# Designing an antibody against a bacterial VOC family protein

The antibody in this study covers a mixed surface on a bacterial VOC family protein: strands bearing aromatic side chains, loops rich in acids and tyrosines, and short stretches of helix.

The target sequence: MKPGVTGIGGVFFKSDDPIKLTEWYKKHLNFKLDEQGYMNFSWRESDNPEMKGLTVWSPFPKDTEYFNPGGNSYMINYRVHELDKLLKQLREAGVEVDEKVEEYDYGKFAWIMDPEGNRVELWEPSDDANELFGAG

The starting antibody's heavy and light variable domains: VH: QVQLQESGPGLVKPSETLSLTCTVSGFSSGPKIFHWVRQAPGKGLEWLGVIIEFYFISYNTPFTSRLTISVDTSKNQFSLKLSSVTAADTAVYYCARDLPKGSVHWGQGTLVTVSS VL: EIVLTQSPDFQSVTPKEKVTITCRASQSVSNRLHWYQQKPDQSPKLLIKHATTLLSGIPSRFSGSGSGTDFTLTINSLEAEDAATYYCQQSYGLPYTFGQGTKLEIK

Every structure and change in binding described here is computed, and none is measured. Numbering runs sequentially along each chain. Antibody residues are marked heavy or light, and all others belong to the target. Each mutant is built on and compared with the working design, the best so far.

1. What happens with isoleucine in place of heavy Tyr55, histidine in place of heavy Tyr59 and lysine in place of heavy Pro100? The predicted effect is strongly negative. Originally, heavy Tyr55 rests against Phe12 and Val56 and hydrogen-bonds to Tyr66 and Glu121, heavy Tyr59 bonds to Glu35, and heavy Pro100 lies against Glu102 and Tyr104. The mutant cannot be placed reliably on the target, so which contacts fail is unknown.

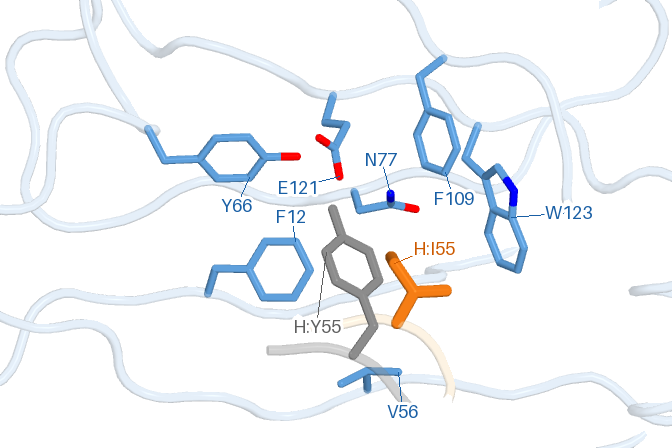
Isoleucine in place of heavy Tyr55 near Phe12, Val56 and Glu121, with the old side chain gray, the new one orange and target residues blue. Dashes in these pictures mark polar contacts in a single prediction; the text counts only contacts that most of the models share.

2. How about aspartate in place of heavy Ser29? This mutant is predicted to bind better and becomes the working design. The serine only grazes Glu102, and the aspartate has no lasting contact. The benefit may be indirect, since nearby heavy Pro31 moves from Tyr104 to Phe60 and Tyr66.

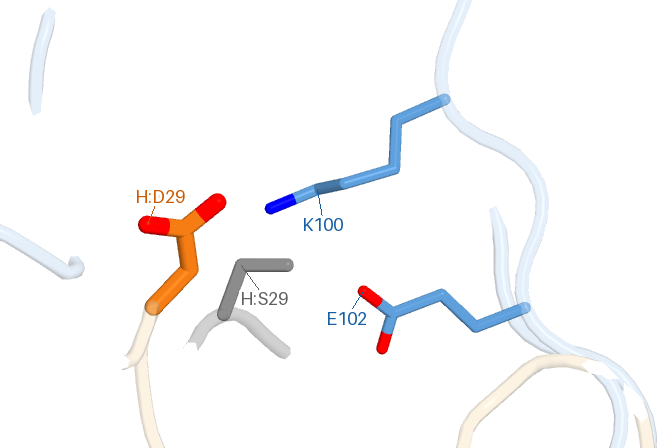
Aspartate in place of heavy Ser29, with Lys100 and Glu102.

3. What comes of phenylalanine in place of heavy Ile33, methionine in place of heavy Glu53 and asparagine in place of light Arg32? The mutant comes out behind in the prediction. Both heavy positions keep their partners, but the short, neutral asparagine gives up the arginine's salt bridges to Asp105 and Asp128. That lost charge pairing is a plausible cause, though it is not tested alone.

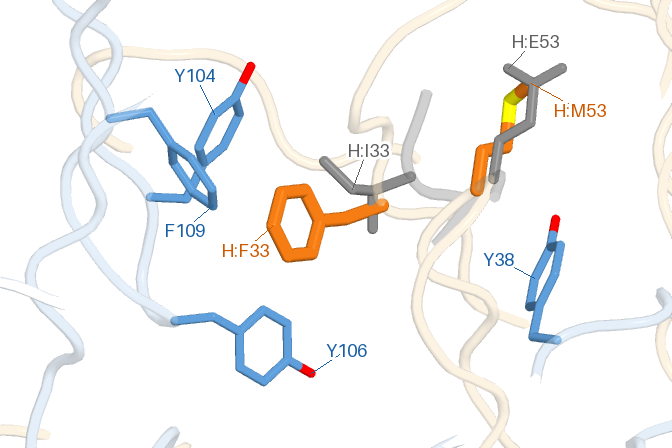
Phenylalanine in place of heavy Ile33 and methionine in place of heavy Glu53, with Tyr38, Tyr104 and Tyr106.

4. Does serine in place of heavy Gly30 matter? Predicted binding is about the same, so the glycine stays. The serine adds hydrogen bonds to Lys100 and Glu102, and heavy Asp29 gains a salt bridge to Lys100. These polar contacts may only repay the cost of displacing water.

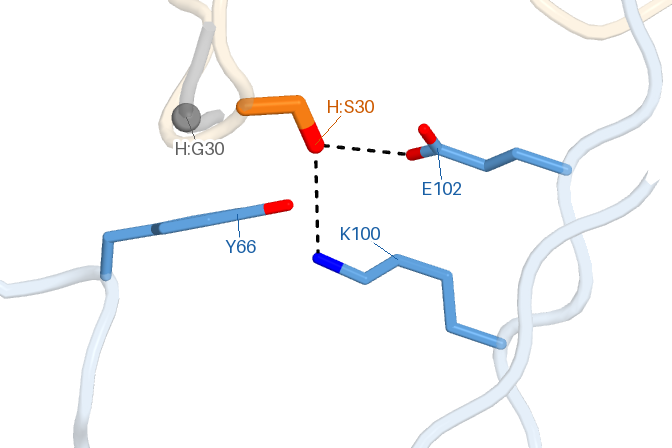
Serine in place of heavy Gly30, with Tyr66, Lys100 and Glu102.

5. And threonine in place of heavy Ile57? The predicted effect is roughly neutral, and the mutation is not kept. Packing against Gln36 gives way to a hydrogen bond with Asp34, apparently an even trade despite added contacts elsewhere.

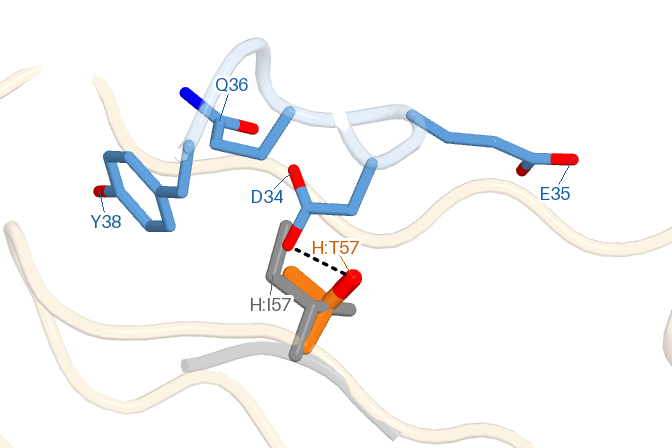
Threonine in place of heavy Ile57, with Asp34 and Gln36.

6. What if threonine in place of heavy Ile57 joins phenylalanine in place of heavy Tyr55 and asparagine in place of light Arg32? The combination is predicted to impair binding. Phenylalanine still touches Phe12 but lacks the hydroxyl that bonds to Glu121, and the salt bridges to Asp105 and Asp128 vanish again. Because the threonine is neutral alone, suspicion falls on the other two mutations.

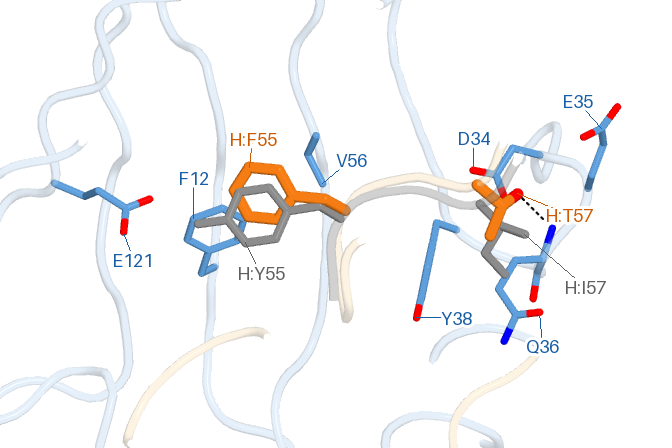
Phenylalanine in place of heavy Tyr55 and threonine in place of heavy Ile57, with Phe12, Gln36 and Glu121.

7. What follows from phenylalanine in place of heavy Pro31, tyrosine in place of heavy Asp98, histidine in place of heavy Pro100 and serine in place of light His34? The prediction comes out about level, and the working design stands. The phenylalanine keeps the proline's contact with Tyr66 and exchanges Phe60 for Tyr104 and Phe109. The histidine preserves packing against Glu102 and Tyr104, while the tyrosine and serine find no stable partner.

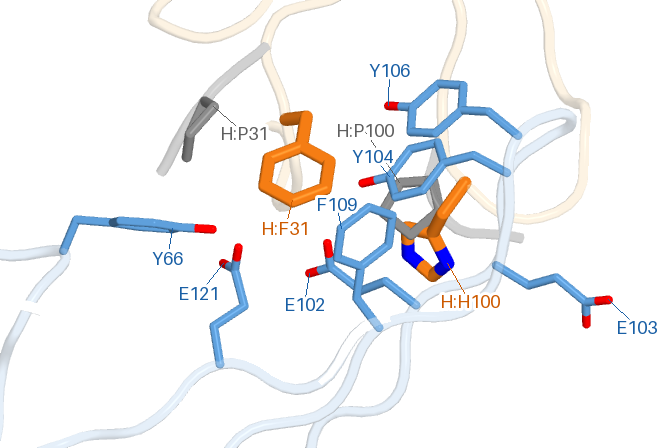
Phenylalanine in place of heavy Pro31 and histidine in place of heavy Pro100, with Tyr66, Glu102, Tyr104 and Phe109.

8. How does the antibody fare with arginine in place of heavy Pro31, phenylalanine in place of heavy Ile52 and arginine in place of heavy Phe54? It comes out ahead in the prediction, and all three mutations carry forward. Heavy Arg31 lays its long side chain against Tyr104 and Phe109, hydrogen-bonds to Tyr66 and pairs its charge with Glu121. Heavy Phe52 extends the packing at Tyr106 to Phe109 and Phe133, while heavy Arg54 loses Pro61 but lies along Tyr38, Val56 and Phe60. The antibody also shifts, taking heavy Tyr55 away from Phe12, Asn40 and Glu121, so no single mutation can claim the gain.

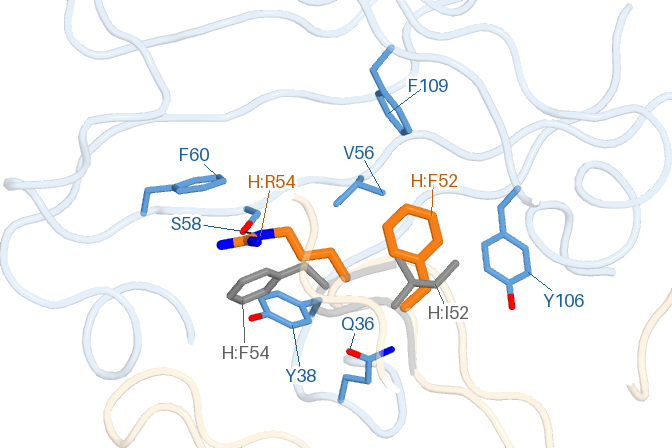
Arginine in place of heavy Phe54 and phenylalanine in place of heavy Ile52 near Tyr38, Phe60 and Tyr106, with the old antibody laid onto the new pose.

9. What does tryptophan in place of heavy Arg54 do? The predicted effect is negative. The large ring meets Tyr38, Phe60 and Pro61, and heavy Tyr55 regains Phe12 and Glu121. However, heavy positions 52 and 54 lose their backbone hydrogen bonds with Gln36, and heavy Glu53 lets go of Tyr38. Those losses may outweigh the gains.

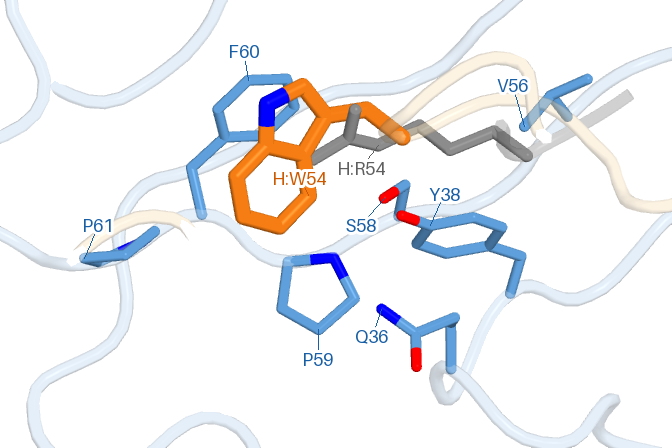
Tryptophan in place of heavy Arg54, with Gln36, Tyr38, Phe60 and Pro61.

10. What about tyrosine in place of heavy Phe52, aspartate in place of heavy Arg54 and asparagine in place of heavy Gly102? The mutant is predicted to bind far worse, and no dependable arrangement on the target emerges. A short acid may be ill suited to the arginine's berth among Tyr38, Val56 and Phe60, but there are no new contacts to check that against.

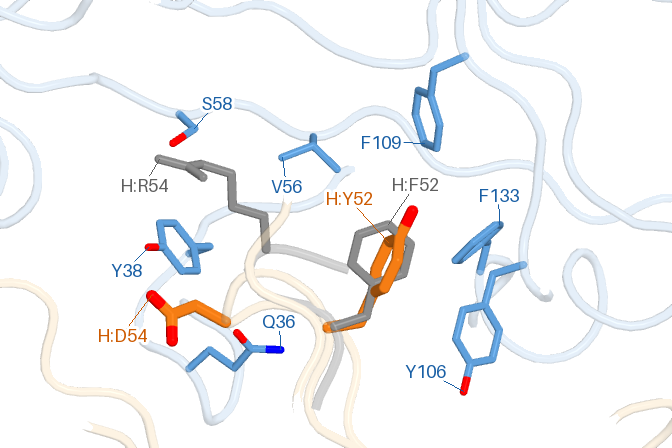
Aspartate in place of heavy Arg54 and tyrosine in place of heavy Phe52 near Tyr38, Val56 and Tyr106, with the mutant laid onto the earlier pose.

11. What is the effect of glutamine in place of heavy Phe56, alanine in place of heavy Pro100 and tyrosine in place of light His50? This mutant falls far behind in the prediction. Heavy Phe56 nestles among Tyr106, Leu132 and Phe133, whereas the polar glutamine holds only Leu132. The alanine still meets Glu102 and light position 50 remains peripheral, so lost aromatic packing seems the likeliest explanation.

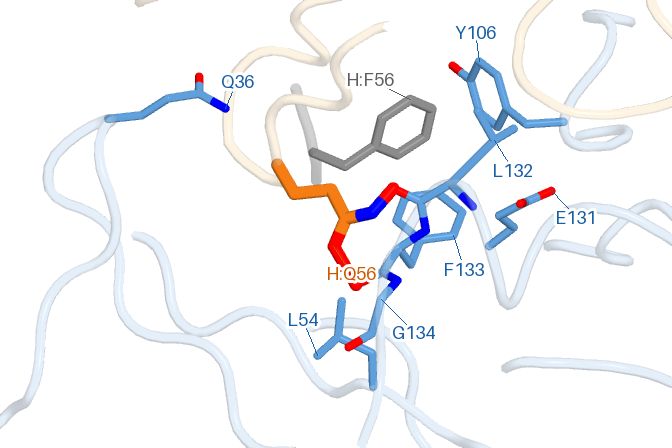
Glutamine in place of heavy Phe56, with Tyr106, Leu132 and Phe133.

12. How do valine in place of heavy Ile33, phenylalanine in place of both heavy Ile51 and heavy Tyr55, and methionine in place of heavy Ile57 work together? They are predicted to impair binding. The smaller valine no longer reaches Tyr106, the methionine drops Glu35, and heavy Glu53 parts from Tyr38. Both phenylalanines retain the earlier packing, so scattered losses may be adding up.

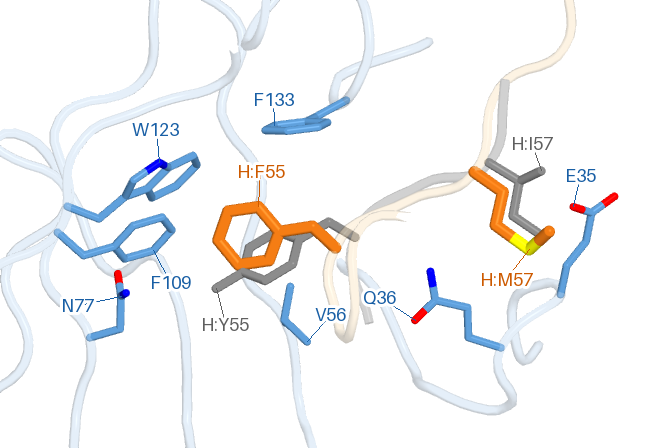
Phenylalanine in place of heavy Tyr55 and methionine in place of heavy Ile57, with Glu35, Gln36, Val56 and Trp123.

13. What happens with serine in place of heavy Gly30, lysine in place of heavy Arg31, tyrosine in place of heavy Arg54 and asparagine in place of heavy Gly102? The predicted effect is positive, and all four enter the working design. The lysine keeps the Glu121 salt bridge and adds Trp111. The asparagine pairs backbones with Glu103 and leans on Tyr104, where glycine had little contact, while the serine stays marginal. Heavy Tyr55 returns to Phe12, Asn40 and Glu121. Heavy Tyr54 makes the same contacts as the tryptophan of mutant 9, so those alone do not explain the gain.

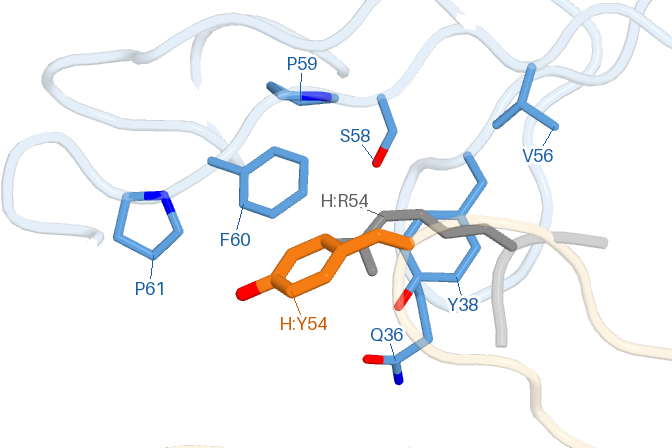
Tyrosine in place of heavy Arg54, with Tyr38, Ser58, Phe60 and Pro61.

14. Where do methionine in place of heavy Tyr54, isoleucine in place of heavy Leu99, and asparagine in place of both heavy Pro100 and light His34 lead? The mutant is predicted to bind worse. Methionine reaches Phe12 and Tyr66 but surrenders packing with Tyr38 and Pro61 and the backbone bond to Ser58. Heavy Asn100 gains hydrogen bonds but leaves Tyr104. Either exchange could be costly, while the other two positions hardly meet the target.

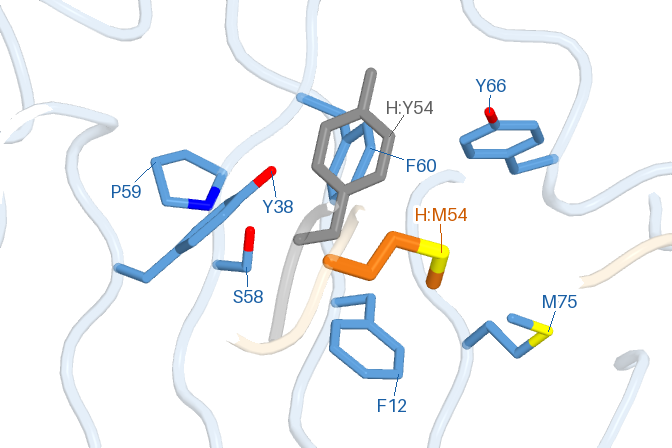
Methionine in place of heavy Tyr54, with Phe12, Tyr38, Phe60 and Tyr66.

15. Does phenylalanine in place of light Tyr92 change anything? Predicted binding is essentially unchanged, and the tyrosine stays. Either ring sits against Asp128 and Glu131, suggesting that the hydroxyl contributes little.

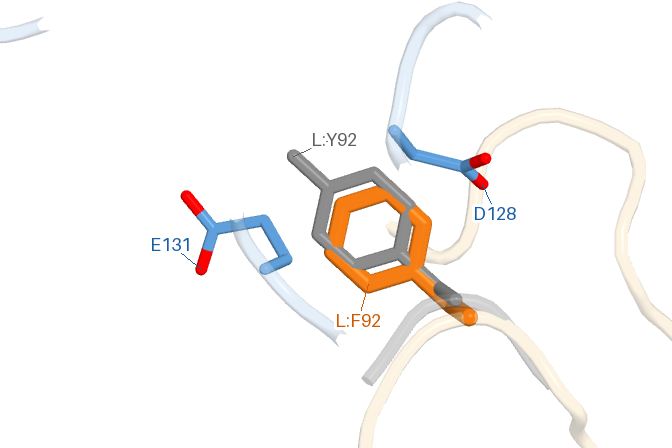
Phenylalanine in place of light Tyr92, with Asp128 and Glu131.

16. What comes of aspartate in place of heavy Ser30, tryptophan in place of heavy Tyr54, asparagine in place of heavy Tyr55 and phenylalanine in place of heavy Leu99? The set is predicted to impair binding greatly. The tryptophan takes over heavy Tyr55's place beside Phe12 and Phe109 without its bonds to Asn40 and Glu121, and the asparagine moves to Tyr38 and Ser58. The aspartate brings negative charge close to Glu102, while the phenylalanine merely brushes Tyr104. Rearrangement and repulsion may both contribute.

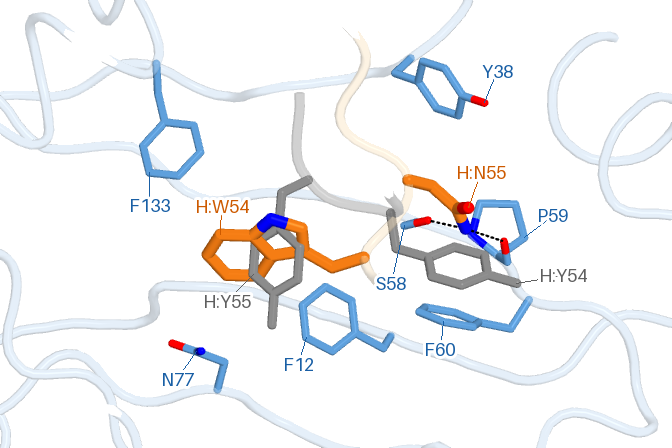
Tryptophan in place of heavy Tyr54 and asparagine in place of heavy Tyr55, with Phe12, Tyr38, Ser58 and Phe133.

The best design overall is mutant 13, which is predicted to bind far better than the start and has a confidently modelled interface. Its heavy chain carries the new residues Asp29, Ser30, Lys31, Phe52, Tyr54 and Asn102, and its light chain is unchanged.

The final sequence: VH: QVQLQESGPGLVKPSETLSLTCTVSGFSDSKKIFHWVRQAPGKGLEWLGVIFEYYFISYNTPFTSRLTISVDTSKNQFSLKLSSVTAADTAVYYCARDLPKNSVHWGQGTLVTVSS VL: EIVLTQSPDFQSVTPKEKVTITCRASQSVSNRLHWYQQKPDQSPKLLIKHATTLLSGIPSRFSGSGSGTDFTLTINSLEAEDAATYYCQQSYGLPYTFGQGTKLEIK

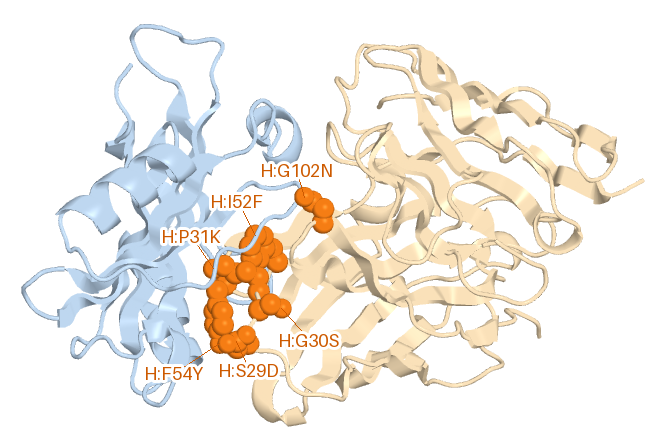
The whole final complex, with the target pale blue, the antibody pale orange and side chains that differ from the start as orange spheres.

On this target, the predictions favor aromatic packing supported by well-placed positive charge, although most of the evidence comes from grouped mutations. Heavy position 31 suits lysine or arginine, long enough to lie against Tyr104 and Phe109 while reaching Glu121. Phenylalanines at heavy 52 and 56 cover the patch around Tyr106, and tyrosine at heavy 55 offers a ring to Phe12 and a hydroxyl to Glu121. Heavy 54 accommodates tyrosine or arginine, while heavy Ile33, heavy Pro100 and heavy Asn102 hold the loop around Tyr104. Light Arg32 complements Asp105 and Asp128, and aspartate is favored at heavy 29, seemingly for indirect reasons.

The predictions argue against tryptophan at heavy 54 and, less directly, against aspartate or methionine there, removing the rings at heavy 55 or 56, or neutralizing light Arg32. Extra hydrogen bonds alone do not guarantee a predicted gain.